Engineer: How does a binder grip a surface that mixes aromatic rings, scattered charges and glycine-rich loops, where backbone is often all there is to hold? That is the problem at this site on Spore-associated protein A from Streptosporangium.

The target sequence is MKLRRMAAAGLITTATLAGGMVTAGPASAASYNGSCGSGYSVSHSVSSTTGTVFVTYNSSNGYNCAVAIANRRYSTAVQMSVWIRLSSNHQKYKSEDGKFHSYAGPVFLYGKNSCIDYRGMIAGAGAGANKVACG

The starting minibinder, 92 residues long, is ESPDDKIREFFRKLKQELFNPPDEEFVKIFDIYEEKMKKFLRNLPEDGLEYFDEQLDKFFEEIMEEFGDENKEVIEKYKKKFEKAFEERLNQ

Structure prediction before any mutation:
Amino acid sequence: MKLRRMAAAGLITTATLAGGMVTAGPASAASYNGSCGSGYSVSHSVSSTTGTVFVTYNSSNGYNCAVAIANRRYSTAVQMSVWIRLSSNHQKYKSEDGKFHSYAGPVFLYGKNSCIDYRGMIAGAGAGANKVACG
Amino acid sequence: ESPDDKIREFFRKLKQELFNPPDEEFVKIFDIYEEKMKKFLRNLPEDGLEYFDEQLDKFFEEIMEEFGDENKEVIEKYKKKFEKAFEERLNQ
């Protein structure tokens, strides 16, 4: 319960020239990394400036699975979170929150024939959607 | 790859088995992963042990919440087995 590292607003890391040249291209939006496993297919995603939150669904067992994936790997762990809940019952939710290098999750929520809300946050920026994945 | 990433991958794969497919028995999955855990722990650097313990606790809390109504005894049995394997690594 103790310590929450406060994410500083305005985390603008001035691009630091290593070796005197800028070699990084634009950060690509993260691709789904398979964290939910076989049987789960991407049904929804939403991106922020720092990453993408994916929702996958397994029609064989009725579970949704969410993962928030950063656009890049951080050498020092940064605050990341992902959560998913039933739109019809906000008490039915699953989440993961902590300091990670690449992604938060996966988290699994049963939701056959139900709409879900989801959201992720990575290094102070986040994105989500409500009332999706209604099958 | 950091020890934390490898630890999260271990538990991610175990969770994937439990949440897919419905035909697998928990005992079978847990037996396989108890052996995998012992192997994993032998090669885990000491600076990863605290994080492993945290992830182990979170894993069993999540599994008990989701599947405990019908599987409480099996889950408790394997929680103790996994905790014992972790303690044995600590005592080396």

Analyst: It has to match rings, charges and backbone groups together. All structures and outcomes here are computed, with no measured affinities behind them. Mutated residues are always the binder's, and the partners they touch are the target's. Each variant is compared with its parent, the best design so far.

Engineer: Take D5E, D23S and E25K. Asp5, on the first helix, forms a salt bridge with Arg73, while the two loop residues make no lasting contact.

Analyst: Predicted binding is much stronger, and this becomes the parent. Glu5 keeps the bridge and also rests against His101. Its extra methylene may provide useful reach, though the loop mutations could contribute too.

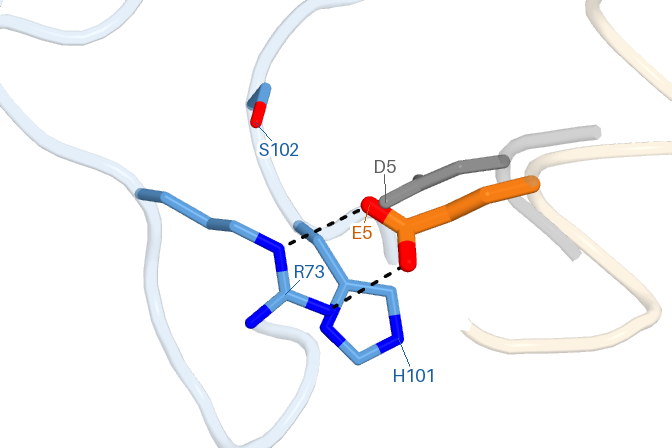
D5E near target Arg73, His101 and Ser102, with the old side chain gray, the new one orange and target residues blue. Each close-up shows one of several predicted models, with close polar atoms joined by dashes; the text goes by what most predictions agree on, which may be fewer bonds.

Engineer: What about S2T? Ser2, near the N-terminus, only grazes Arg73 and His101.

Analyst: It outperforms the parent in silico and is kept. Thr2 touches those residues just as lightly, so the contacts don't explain the gain.

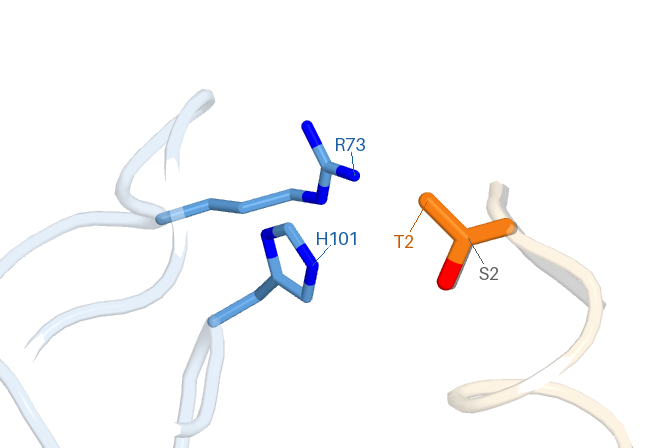
S2T beside target Arg73 and His101.

Engineer: And N20S? Asn20, in the loop after the first helix, hydrogen-bonds to Ser38.

Analyst: Predicted binding is far weaker, and the variant has no reliable placement on the target. Serine may be too short to replace the amide.

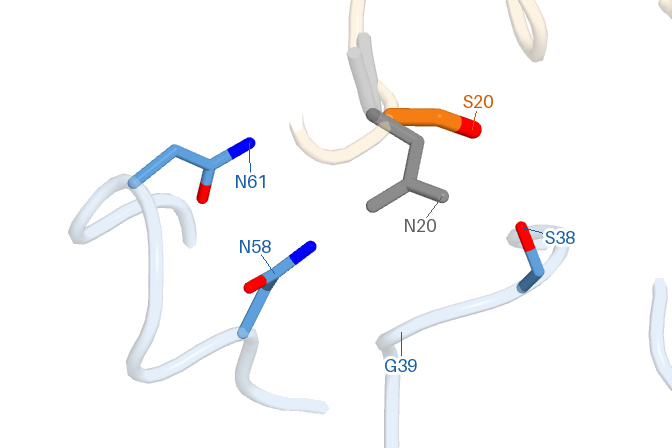
N20S with target Ser38, Asn58 and Asn61.

Engineer: How does N20T fare at that same Ser38 contact?

Analyst: It underperforms badly in silico, again with an uncertain binding position. Threonine is close to asparagine in size, but its branched shape and hydroxyl apparently cannot do the same job.

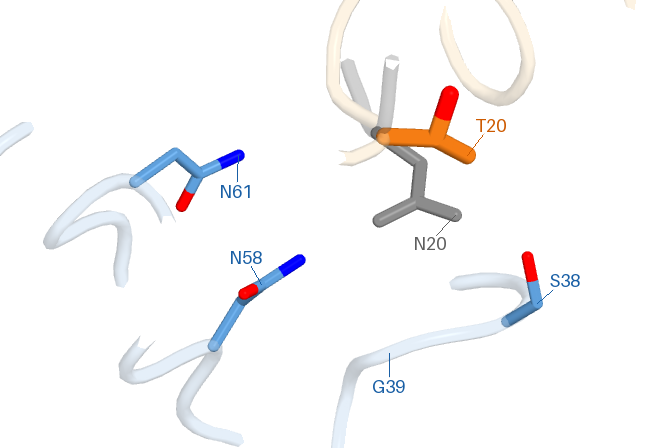
N20T with target Ser38, Asn58 and Asn61.

Engineer: Consider E5Q, R8S and R12H, all on the first helix. Glu5 pairs with Arg73. Arg8 pairs with Glu96, lies against Phe100 and Tyr103, and hydrogen-bonds to the Tyr103 and Gly105 backbone. Arg12 hydrogen-bonds to Ser35 and Tyr103 and touches Pro106.

Analyst: This is expected to be a much weaker binder, and no dependable complex emerges. Removing the charges behind those salt bridges is a plausible cause, but no single mutation can be blamed.

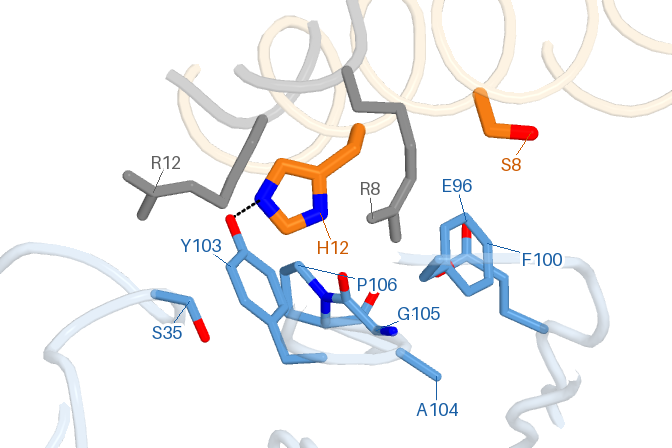
R12H and R8S among target Ser35, Glu96, Phe100, Tyr103 and Pro106.

Engineer: What does E5R do alone, where Glu5 meets Arg73 and His101?

Analyst: Predicted binding drops steeply, leaving the docking unresolved. A positive side chain replaces the partner of the target's Arg73, probably turning attraction into repulsion.

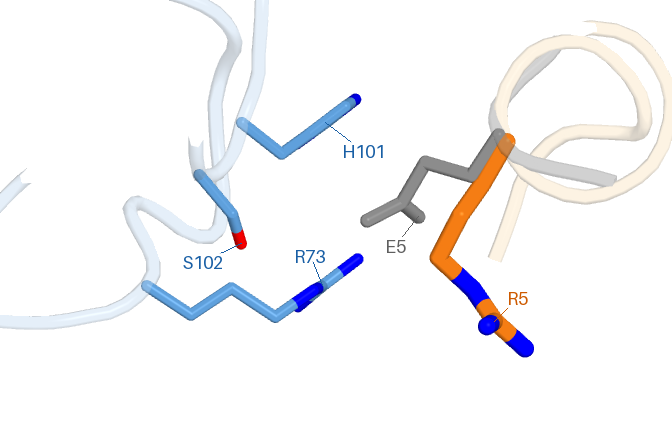
E5R, overlaid on the earlier design's pose, near target Arg73 and His101.

Engineer: Now E5M, R8E and F67K. Glu5 and Arg8 bridge to Arg73 and Glu96, and Phe67, on the third helix, brushes Tyr63.

Analyst: The variant falls far below the parent in silico, without a trustworthy pose. Methionine cannot form a salt bridge, and Glu8 could repel Glu96, though these effects cannot be separated from F67K.

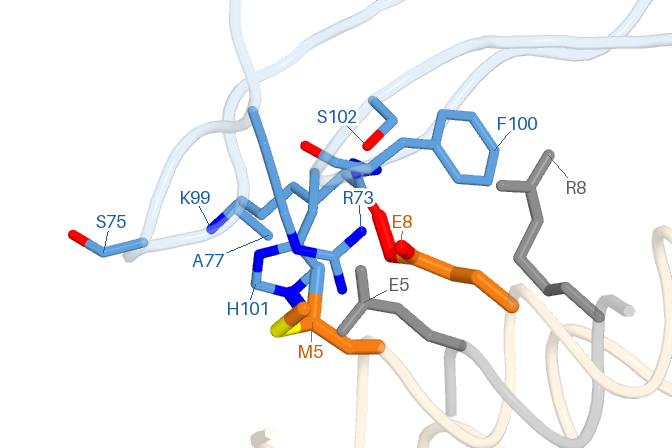
R8E and E5M near target Arg73, Phe100 and His101.

Engineer: And E5R, Q16I and F67M? Besides the Arg73 bridge and the light Tyr63 contact, this alters Gln16, on the first helix, which hydrogen-bonds to the Gly34 and Ser35 backbone and lies along Cys36 and Gly37.

Analyst: A much weaker binder is expected, and its placement is unclear. Isoleucine's side chain cannot hydrogen-bond, but E5R is damaging by itself, so this says little about the other two.

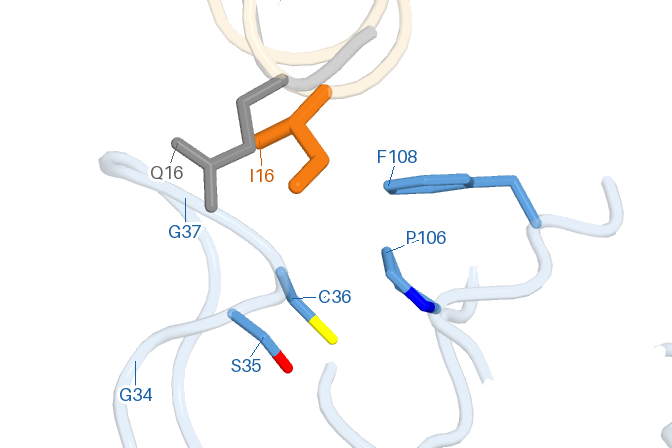
Q16I beside target Gly34, Ser35, Cys36 and Gly37.

Engineer: What of E65Y? Glu65, on the third helix, just reaches Lys94.

Analyst: It underperforms the parent in silico. Tyr65 does lie against Lys94, but that contact may not repay the loss of a negative charge near the lysine.

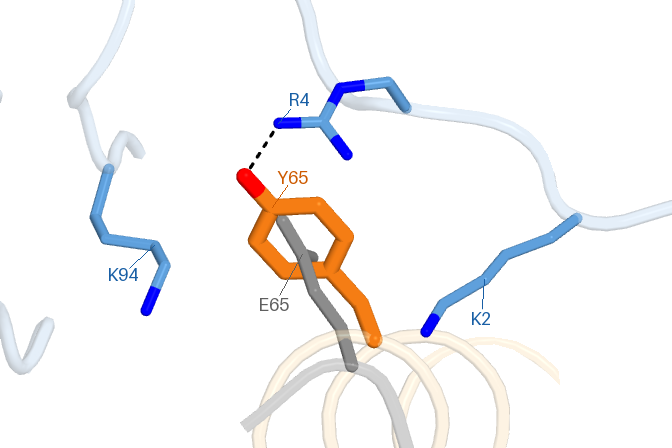
E65Y with target Lys2, Arg4 and Lys94.

Engineer: Back at the Asn20 hydrogen bond to Ser38, what does N20D give?

Analyst: Much weaker predicted binding. Asp20 only skims Ser38, Asn58 and Asn61. It has asparagine's shape but adds charge and lacks the amide NH2, which suggests that donating a hydrogen bond matters here.

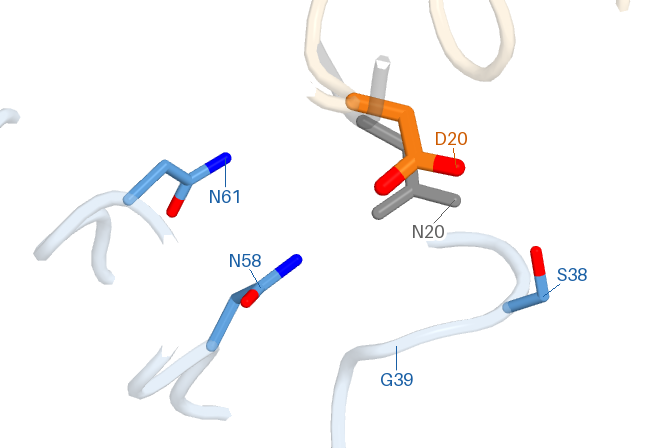
N20D with target Ser38, Asn58 and Asn61.

Engineer: And N20Q, which keeps an amide in place of the one touching Ser38?

Analyst: It underperforms by a wide margin in silico. Gln20 hydrogen-bonds to the Ser38 backbone, so a donor alone seems insufficient. The longer chain probably changes the geometry.

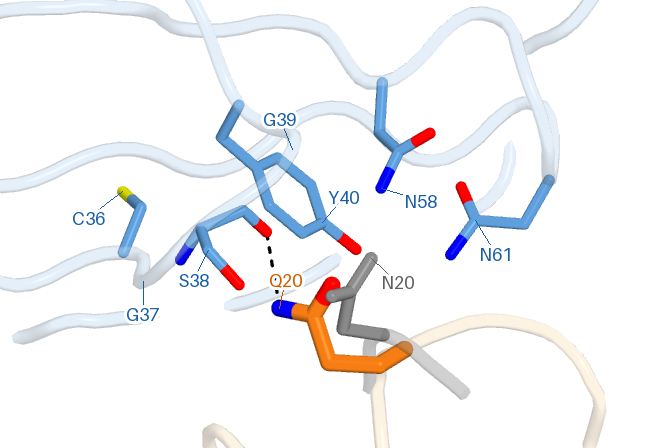
N20Q with target Ser38, Gly39, Asn58 and Asn61.

Engineer: What happens when N20K replaces that Ser38 partner?

Analyst: Predicted binding is far weaker. Lys20 hydrogen-bonds only through its backbone, to Asn61, and the binder's Arg8 stops stacking against Tyr103. Taken together, these substitutions suggest that the site needs both asparagine's length and its amide.

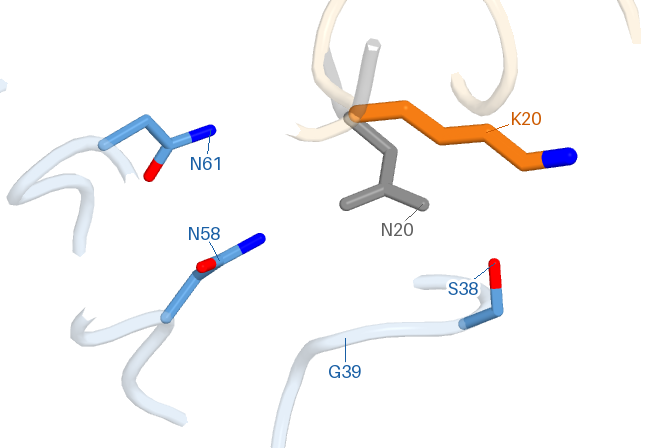
N20K with target Ser38, Asn58 and Asn61.

Engineer: Take R12M, F19Y and L56M. Arg12 hydrogen-bonds to Ser35 and Tyr103. Phe19, ending the first helix, sits against Tyr63 and Phe108, with backbone hydrogen bonds to Tyr40 and Asn61. Leu56 has no regular target partner.

Analyst: This is expected to be a far weaker binder. Tyr19 keeps the same contacts, and Met56 gains none. Met12 still lies against Ser35, Tyr103 and Pro106 but loses the hydrogen bonds, making it the likeliest cause, though it isn't isolated.

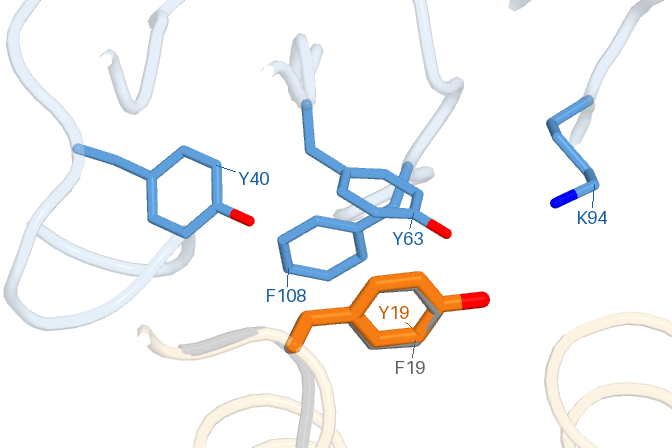
F19Y among target Tyr40, Tyr63, Lys94 and Phe108.

Engineer: How about Y51R? Tyr51, on the third helix, lightly touches Phe100.

Analyst: Predicted binding is weaker. Arg51 makes no persistent contact with the target. The ring may help at the interface edge or support the binder's own fold.

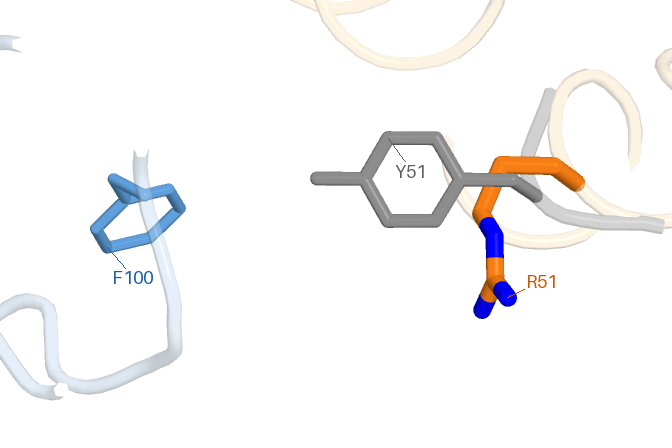
Y51R near target Phe100.

Engineer: Consider E5K, Q16R and E66S. Glu5 pairs with Arg73, and Gln16 holds the Gly34 and Ser35 backbone. Glu66, on the third helix, bridges to Lys94 and hydrogen-bonds to Tyr63.

Analyst: It underperforms heavily in silico and finds no convincing pose. Lys5 probably repels Arg73, and Ser66 gives up the charge that pairs with Lys94, but each mutation's share is unknown.

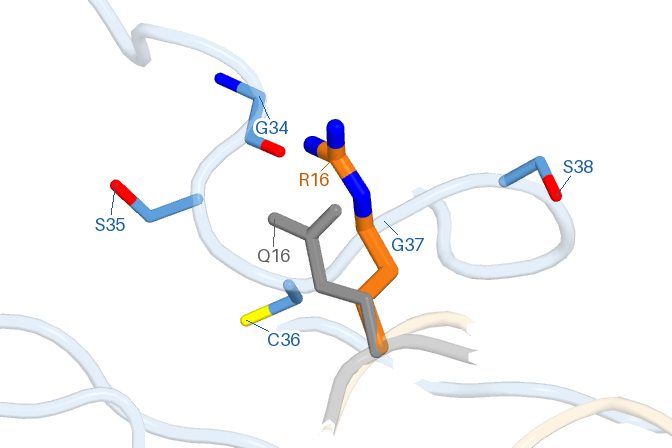
Q16R, overlaid on the earlier design's pose, beside target Gly34, Ser35, Cys36 and Gly37.

Engineer: And E9K? Glu9, on the first helix, grazes Tyr103.

Analyst: It is expected to be a stronger binder and becomes the parent. Lys9 has no stable target contact, and the binder's Arg12 even loses its hydrogen bond to the Ser35 backbone. The contacts leave this improvement unexplained.

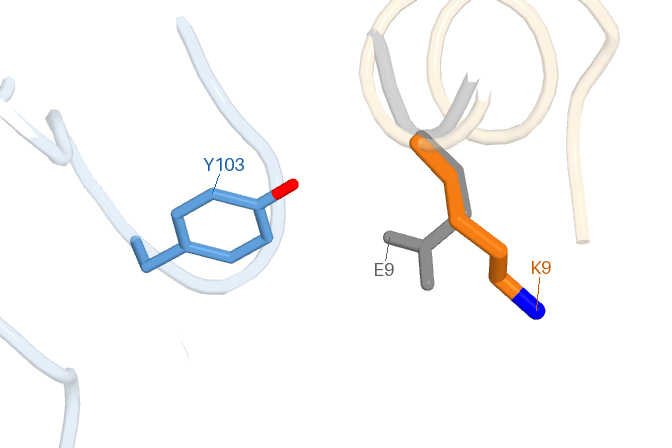
E9K near target Tyr103.

Engineer: What about F19Y with R42K and L90I? Phe19 sits against Tyr63 and Phe108, while Arg42 and Leu90, on the second and third helices, are not interface residues.

Analyst: Predicted binding is essentially unchanged, so the parent stays. Tyr19 preserves the contacts, and Lys42 and Ile90 add none, although the binder's Lys58 loses a salt bridge with Glu96. The added hydroxyl appears tolerated.

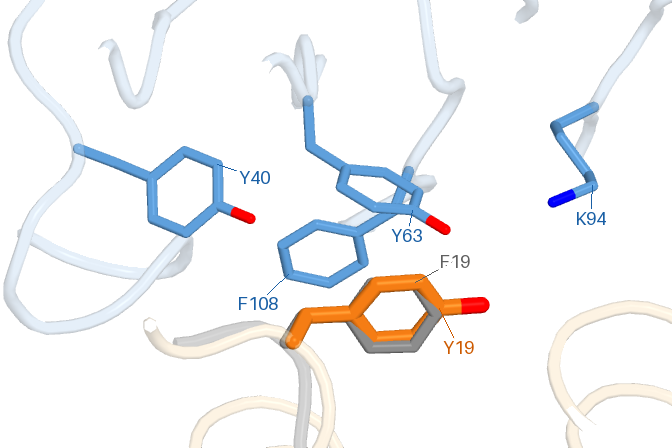
F19Y with target Tyr40, Tyr63, Lys94 and Phe108.

Engineer: Now E5R, R12K and F67L. Glu5 bridges to Arg73, Arg12 hydrogen-bonds to Tyr103 and leans on Pro106, and Phe67 brushes Tyr63.

Analyst: Predicted binding is much weaker, with no credible docking. The charge reversal at position 5 could account for that alone, so whether lysine can replace Arg12 remains open.

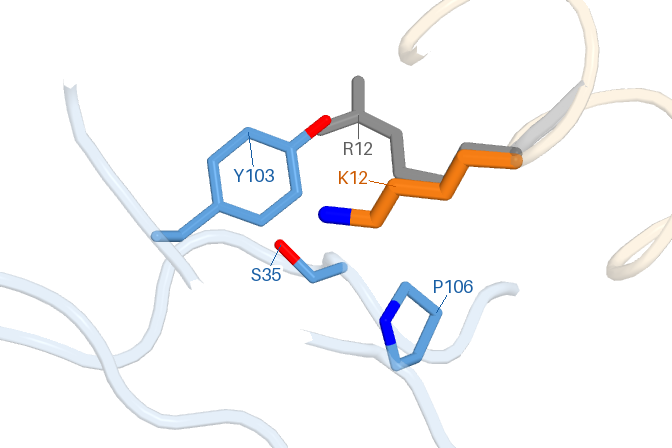
R12K, overlaid on the earlier design's pose, with target Ser35, Tyr103 and Pro106.

Engineer: And P3S, F19Y and D47E? Phe19 again lies against Tyr63 and Phe108, while Pro3 and Asp47, on the first and third helices, have no lasting partners.

Analyst: This outperforms the parent in silico and is carried forward. Tyr19 makes the same contacts, and neither Ser3 nor Glu47 engages the target. The contacts offer no explanation, and no single mutation earns the credit.

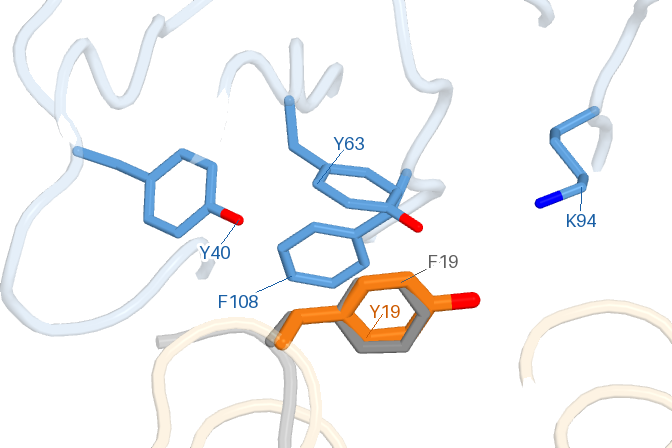
F19Y amid target Tyr40, Tyr63, Lys94 and Phe108.

Engineer: Which design is best overall?

Analyst: That last variant, which carries S2T, P3S, D5E, E9K, F19Y, D23S, E25K and D47E. Its interface is modelled with confidence, and its predicted binding is far stronger than the starting design's.

Its sequence is ETSDEKIRKFFRKLKQELYNPPSEKFVKIFDIYEEKMKKFLRNLPEEGLEYFDEQLDKFFEEIMEEFGDENKEVIEKYKKKFEKAFEERLNQ

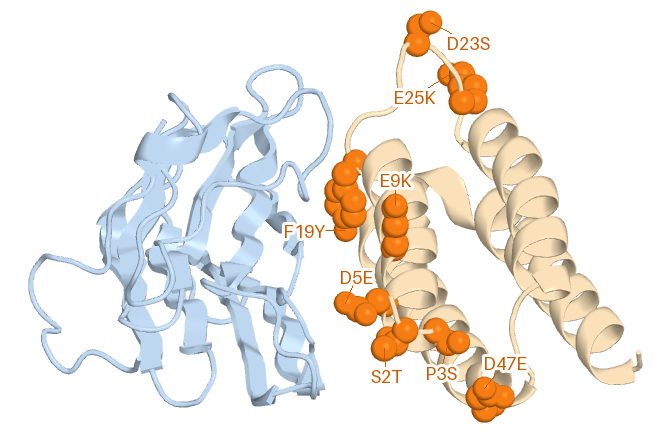
The final complex, with the target pale blue, the binder pale orange and side chains that differ from the start as orange spheres.

Engineer: So what does this target want from a binder?

Analyst: The predictions favor a first helix with an acid at position 5, as in Glu5 facing the target's Arg73. Binder Arg8 and Arg12 combine hydrogen bonding with packing around the target's Tyr103, and Arg8 also pairs with Glu96. Binder Lys15 and Gln16 hold the target's backbone at Pro106 and Ser35. Position 19 takes phenylalanine or tyrosine against the target's Tyr63 and Phe108, and position 20 wants asparagine for Ser38 and Asn58. On the third helix, binder Lys58 and Glu66 meet the target's Glu96 and Lys94.

The evidence is clearest at positions 5 and 20, since the other main contacts change only in combinations or not at all. The predictions argue most strongly against a positive charge at position 5 and against replacing Asn20, even with a close relative. They also disfavor arginine in place of the binder's Tyr51 and tyrosine in place of its Glu65.